Biochemist: The target is a Dabb family protein from Eubacteriales. What does its site for our 64-residue minibinder look like?

Target sequence: MATYSADIKIGLSNWEVEAMIRHIVMWKFKEGADPSEFLSRLEGLYGTIECIRALSVRRSAVENAEFDAVLTSDFDTLEDVERYKTDPRHMEVAALCKQICVSRCAIDVEV

Starting binder: SREERNRERIAALQRILGADGDPESAEPKRLVAQAQAAFDAGDFDRAGELILRTMRLYFEGFEV

The two are predicted to dock like this:
């Protein structure tokens, strides 16, 4: 007998997993800019900044897309996202982004 | 520690801003100088506030 859904909620104990924050950022770069150093150093923050639980950087698979690249990263808390953003190594990477970025959008969500 | 984090953040901002010759970076440069002064005076709460203000002003729209 289904009580609320196809899955029995009481049999799936996902509340034991701590809530995480997924930090997602997309950029469009200046025409002709080479983002390789920025994206490589951004990937290198994983394993360097301890509060990053997961990090992925991908380039757009579509030419002339609205955005050229995406960061997807996971943190335990919004406080950890703030610690990441204020880390000196992150600041150096953000300075590279500032040189080539023409637009940006971002969202932090619970997962 | 808060003191060590402040020191490292100020140093990073000074290096980044020191390499930036853009006239529009004058205000962030002024704010980070004030952060250094507060840090030297042991006012780590004020130094931290000035660090965040500097970052917000300089990196707005470019945070990763």

Structural biologist: It is mostly helical, including target Thr86, Pro88, Met91, Glu92, Ala95 and Lys98, with strands contributing residues such as His23, Trp27 and Arg104. The binder meets it with helices 1 and 3 and a C-terminal tail. All structures and outcomes here are computed, not measured, and may be mistaken.

Biochemist: With the starting binder as the reference, what does Glu63Trp do?

Structural biologist: The predicted effect is neutral, so the reference stays. This tail position gives up salt bridges to target Lys85 and Arg104, but the indole rests against Lys85 and His90, and the backbone hydrogen bond to Arg104 survives. New packing may offset the lost charge pairing.

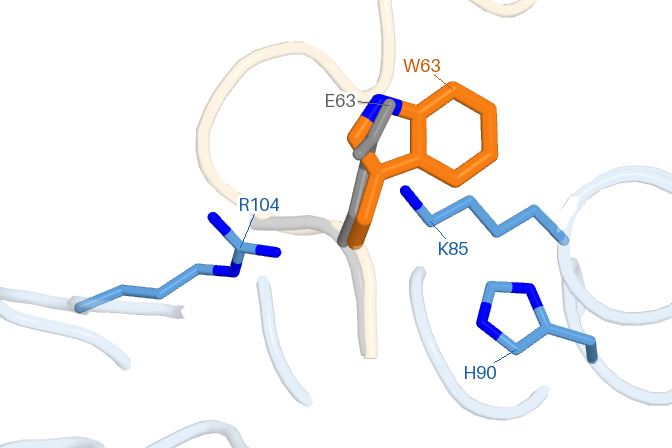
Glu63Trp near target Lys85, His90 and Arg104, with the old side chain gray, the new one orange and target residues blue. Here and below, any dashes link polar atoms that lie close in one sampled model; some don't hold up in repeat predictions, and the text doesn't count them.

Biochemist: How about Ile16Phe + Phe62Tyr?

Structural biologist: That mutant ranks far worse. Position 16 in helix 1 still meets target Met91, Glu92 and Ala95, and tail position 62 keeps target Lys98 and Cys101. However, binder Ala12 leaves target Pro88, and binder Val64 trades target Ala94 for Val93. Extra bulk may disturb the fit, though I can't say which swap is responsible.

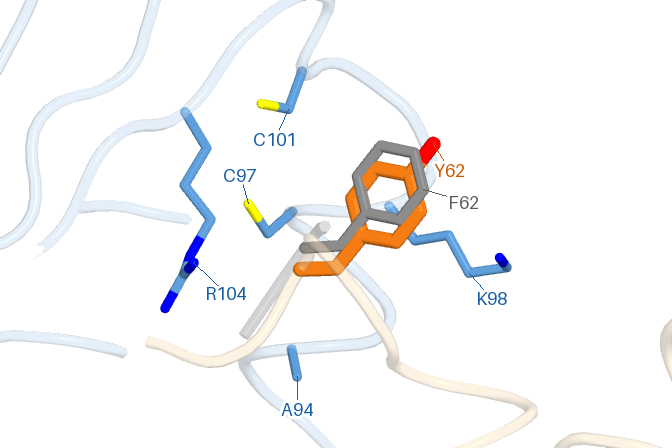
Phe62Tyr beside target Cys97, Lys98 and Cys101.

Biochemist: And Ile16Asn?

Structural biologist: It ranks worse. Asparagine stays against target Glu92 and Ala95 but loses Met91, while binder Glu24 gains a salt bridge to target Lys98. A polar amide is probably a poor substitute for isoleucine beside a hydrophobic methionine.

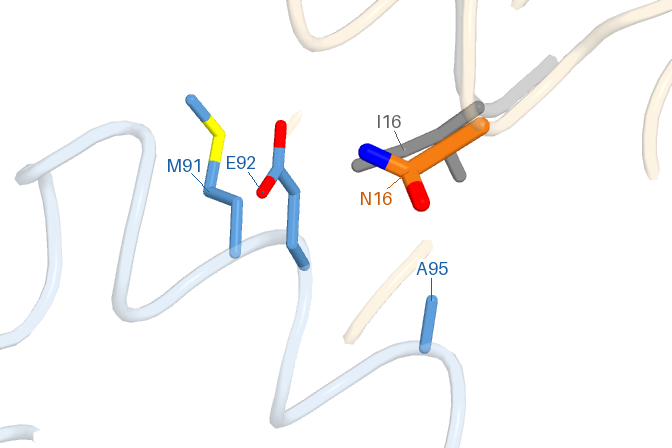
Ile16Asn with target Met91, Glu92 and Ala95.

Biochemist: What happens with Tyr58Glu, in helix 3?

Structural biologist: The predicted effect is negative. Tyrosine lies along target Lys98; glutamate keeps the backbone hydrogen bond there but replaces the packing with a salt bridge. Binder Glu63 also loses its bridge to target Arg104. Covering the lysine's hydrocarbon stem may be worth more than pairing with its charge.

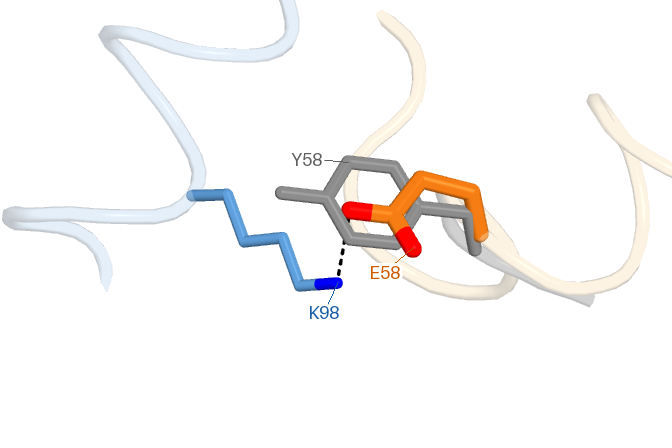
Tyr58Glu next to target Lys98.

Biochemist: In the same helix, what about Met55Ile?

Structural biologist: This one ranks better and becomes the reference. Both side chains sit against target Thr86 and Met91, and binder Arg9 stops packing against Thr86, so the contacts don't explain the gain. Possibly the less flexible isoleucine fills the same space at a lower entropic cost.

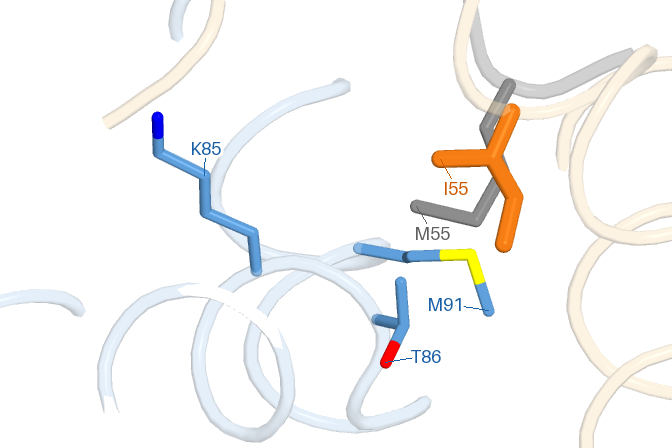
Met55Ile near target Lys85, Thr86 and Met91.

Biochemist: With Ile55 in place, how does Asp20Glu fare?

Structural biologist: It ranks worse. The aspartate, in a binder loop, only grazes target Lys98, and glutamate has no lasting target contact, although binder Glu24 now pairs with that lysine. Those small changes offer no clear explanation.

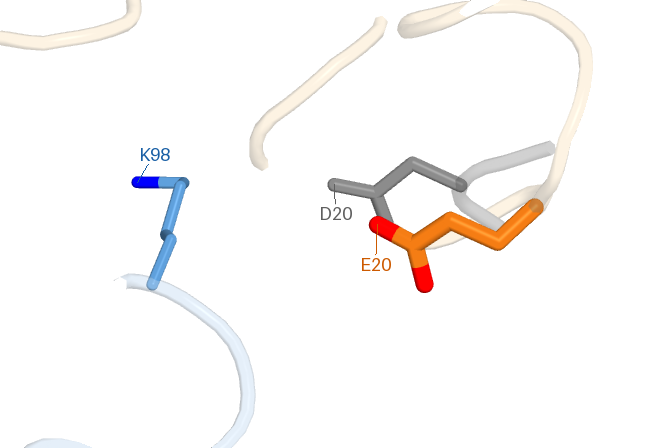
Asp20Glu and target Lys98.

Biochemist: And the opposite charge, Asp20Lys?

Structural biologist: Again the predicted effect is negative. Lysine brushes target Gln99 instead of Lys98, and the same salt bridge from binder Glu24 appears. Since longer side chains of either charge lose ground, I suspect the short aspartate helps shape the binder's loop.

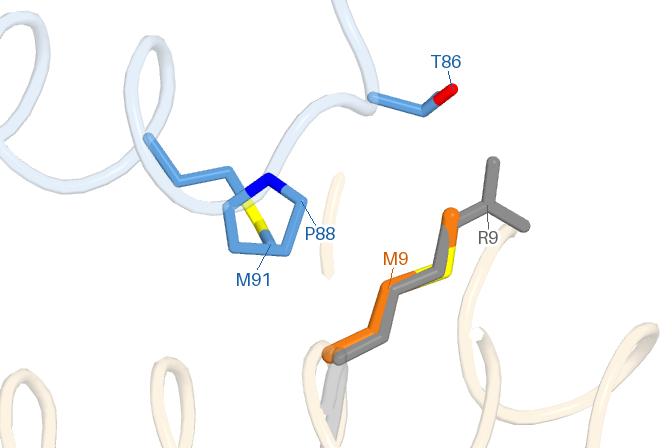
Asp20Lys with target Lys98 and Gln99.

Biochemist: Where does Arg9Met + Glu63Gly land?

Structural biologist: It ranks far worse than the reference. In helix 1, Arg9 hydrogen-bonds to target Thr86 and leans on Pro88 and Met91; methionine touches Thr86 and Met91 without those bonds. Glycine at 63 keeps the backbone bond to target Arg104 but cannot form the salt bridge. Either polar loss could contribute.

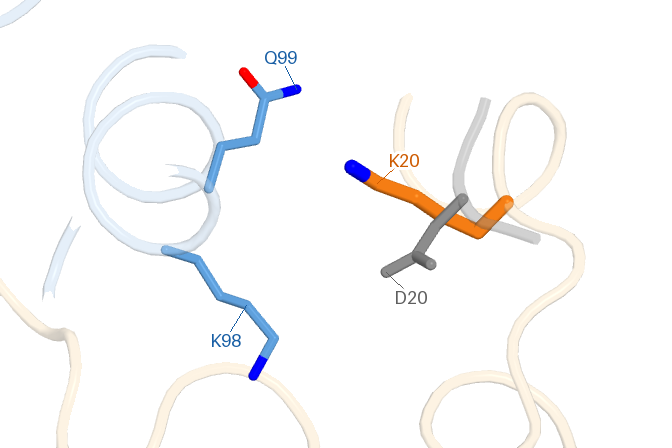
Arg9Met facing target Thr86, Pro88 and Met91.

Biochemist: What of Glu8Pro + Phe62Val?

Structural biologist: The predicted effect is positive, and both swaps join the reference. Position 8 in helix 1 skims target Pro88 before and after, and valine keeps phenylalanine's target partners, Lys98 and Cys101. Target Arg104 now bonds to the backbone of binder Gly61, releasing binder Glu63. A smaller residue may let the tail resettle, or proline may alter the helix; their contributions aren't separated.

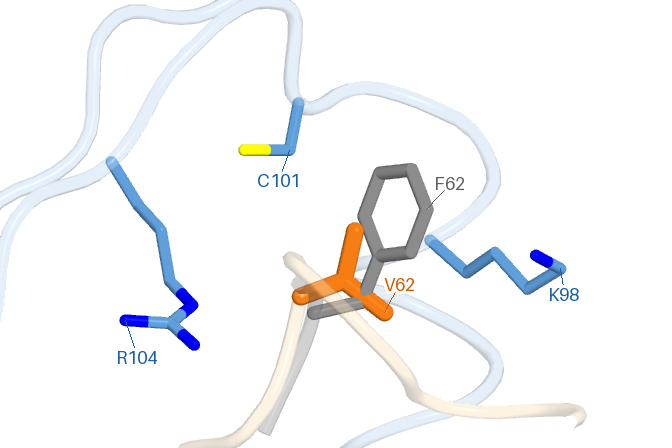
Phe62Val beside target Lys98, Cys101 and Arg104.

Biochemist: What does Arg5Trp do on that background?

Structural biologist: It ranks better, so Trp5 is carried forward. Arginine at this helix 1 position has no stable target partner, whereas tryptophan lightly touches target Thr86. Binder Val64 also loses contact with target Trp27. The ring might shelter the interface's edge, but such a faint contact is thin evidence.

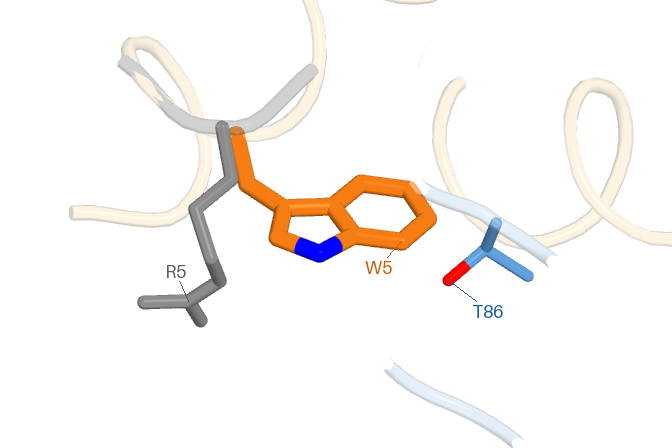
Arg5Trp near target Thr86.

Biochemist: How does Phe59Arg + Glu63Gln compare?

Structural biologist: The predicted effect is strongly negative. Phe59, in helix 3, covers target Met91, Ala94 and Ala95; arginine turns toward Lys85 and a salt bridge with Glu82. In the current reference, binder Glu63 nestles against target His23, Val25, Arg104 and Ala106, with a backbone bond to Trp27 and a salt bridge to Lys85. Glutamine retains only Arg104. New polar links to target Lys98 apparently cannot make up for losses at both patches.

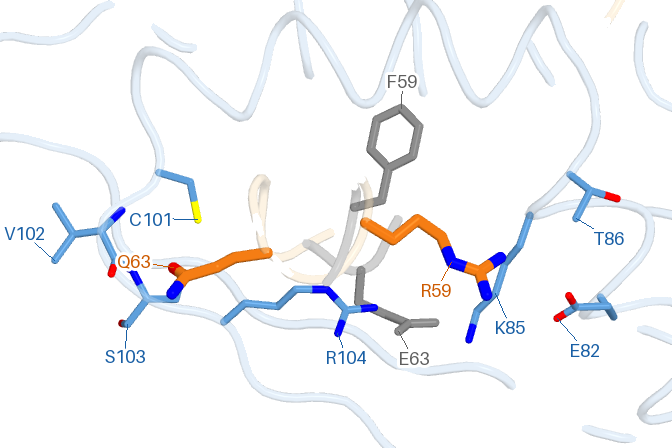
Phe59Arg + Glu63Gln near target Glu82, Lys85 and Arg104, with the old binder overlaid on the new pose.

Biochemist: And Pro8Lys + Arg9Gly?

Structural biologist: That ranks far worse. Position 8 remains marginal to target Pro88, while glycine loses arginine's hydrogen bond to the target Thr86 backbone and hardly reaches Pro88 or Met91. Glycine also tends to destabilize helices. That points toward position 9 without clearing the other swap.

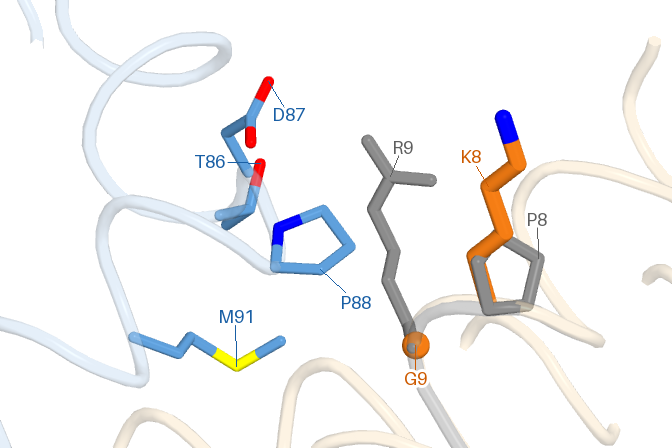
Pro8Lys + Arg9Gly with target Thr86, Asp87, Pro88 and Met91.

Biochemist: What is predicted for Arg9Asn + Glu63Trp?

Structural biologist: A large negative effect. Asparagine keeps target Pro88 and Met91 but seems too short for the bond to Thr86. Tryptophan contacts target Lys85 and Arg104, abandoning His23, Val25, Trp27 and Ala106. Glu63Trp is neutral in the starting binder, but the glutamate has different partners now, so I can't blame Arg9Asn alone.

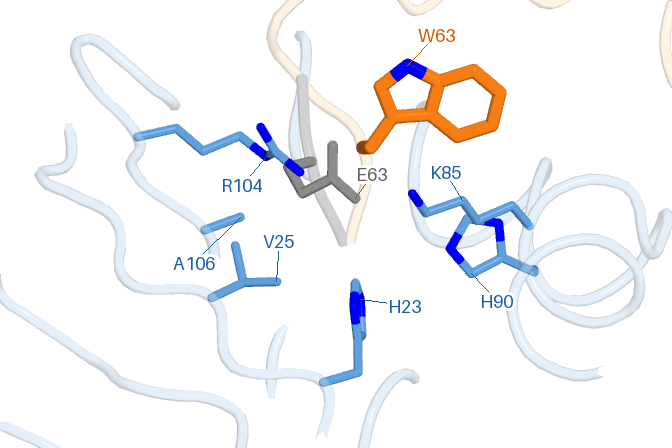
Glu63Trp among target His23, Val25, Lys85, Arg104 and Ala106.

Biochemist: How about Arg15Ile + Gly61Trp?

Structural biologist: The mutant ranks worse. Isoleucine removes helix 1's salt bridge to target Glu92 and finds no steady replacement. Tryptophan loses glycine's backbone bond to target Arg104, merely brushing it and Glu82. Binder Val62 and Val64 shed contacts too, suggesting that bulk at 61 displaces the tail, though the missing bridge may also matter.

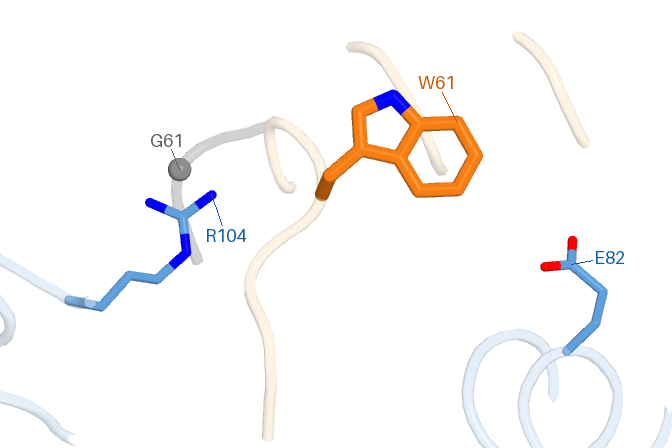
Gly61Trp near target Glu82 and Arg104, with the old binder superimposed on the new pose.

Biochemist: What comes of Val62Tyr + Val64Phe?

Structural biologist: Its predicted effect is negative. Binder Val64 tucks among target Phe38, Leu42, His90, Ala94 and Cys97, with backbone bonds to His23 and His90; phenylalanine only rests against His90. Tyrosine keeps target Lys98 but trades Cys97 for Cys101, and binder Glu63 loses strand contacts. The pocket may be too tight for a ring, although either swap could move the tail.

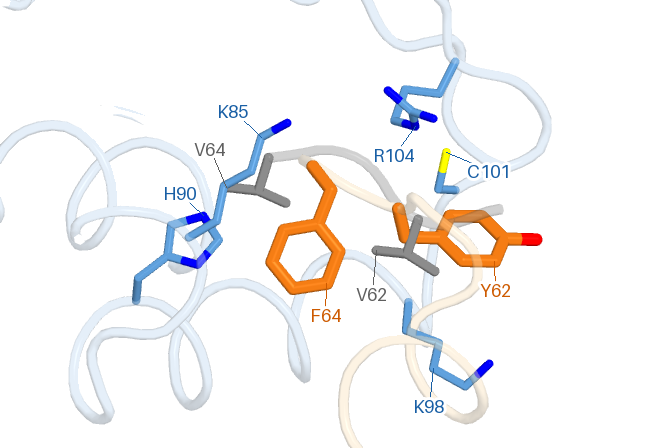
Val62Tyr + Val64Phe near target His90, Lys98 and Cys101, with the old binder aligned to the new pose.

Biochemist: And Phe59Arg + Val62Ala?

Structural biologist: It ranks far worse, and the binder shifts on the target. Arginine again leaves target Met91, Ala94 and Ala95 for Glu82 and Lys85, while alanine keeps target Lys98 but loses Cys97. Binder Tyr58 and Gly61 lose their backbone bonds to the target. Reduced hydrophobic packing is a plausible cause.

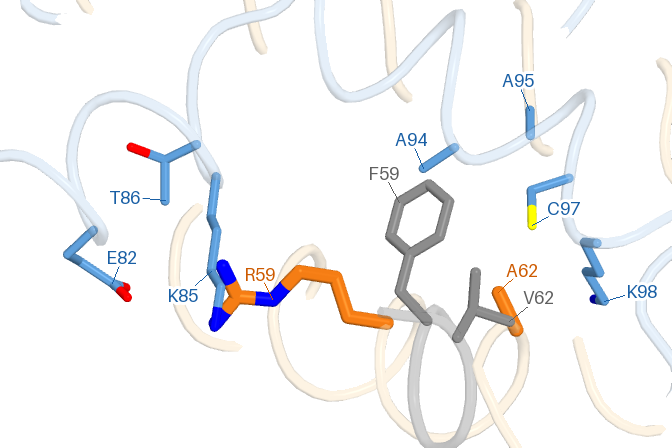
Phe59Arg + Val62Ala with target Glu82, Lys85, Ala94, Ala95, Cys97 and Lys98.

Biochemist: What does Phe59Ile do?

Structural biologist: Even alone, that swap ranks far worse. Isoleucine scarcely reaches target Met91, Ala94 and Ala95, which the ring covers, and binder Gly61, Val62 and Glu63 each lose a contact. Hydrophobicity seems insufficient here: the small alanines probably leave room that takes a broad ring to fill.

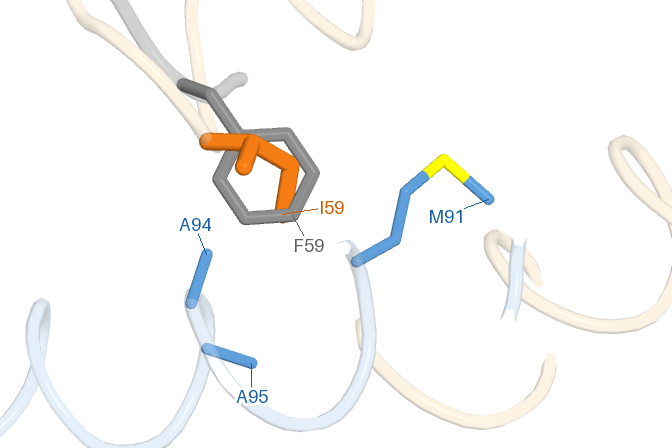
Phe59Ile facing target Met91, Ala94 and Ala95.

Biochemist: Which design comes out best overall?

Structural biologist: The one with Arg5Trp + Glu8Pro + Met55Ile + Phe62Val. It ranks far better than the start, and its interface is predicted with confidence.

Final binder: SREEWNRPRIAALQRILGADGDPESAEPKRLVAQAQAAFDAGDFDRAGELILRTIRLYFEGVEV

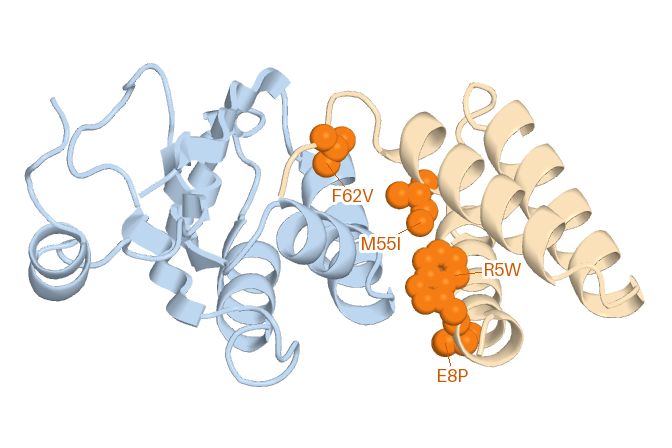
The final complex, with the target pale blue, the binder pale orange and side chains differing from the start as orange spheres.

Biochemist: So what does this target want from a binder?

Structural biologist: The predictions favor hydrophobic cover around target Met91, from binder Leu13, Ile16, Ile55 and especially the aromatic Phe59. Around that core, they favor binder Arg9 reaching the target Thr86 backbone, binder Arg15 pairing with target Glu92, and binder Tyr58 lying along target Lys98. At the binder's margins, Trp5 and Asp20 are preferred for less clear reasons, and Pro8 comes paired with Val62.

In the tail, they favor compact Gly61 and Val62, Glu63 against the target's strands and Lys85, and Val64 in the hydrophobic pocket. The tail and arginine preferences are less certain because they rest on paired swaps. The predictions argue against losing the ring at binder position 58 or 59, putting a polar residue at 16, lengthening 20, shortening 9, or crowding the tail's small residues with aromatics.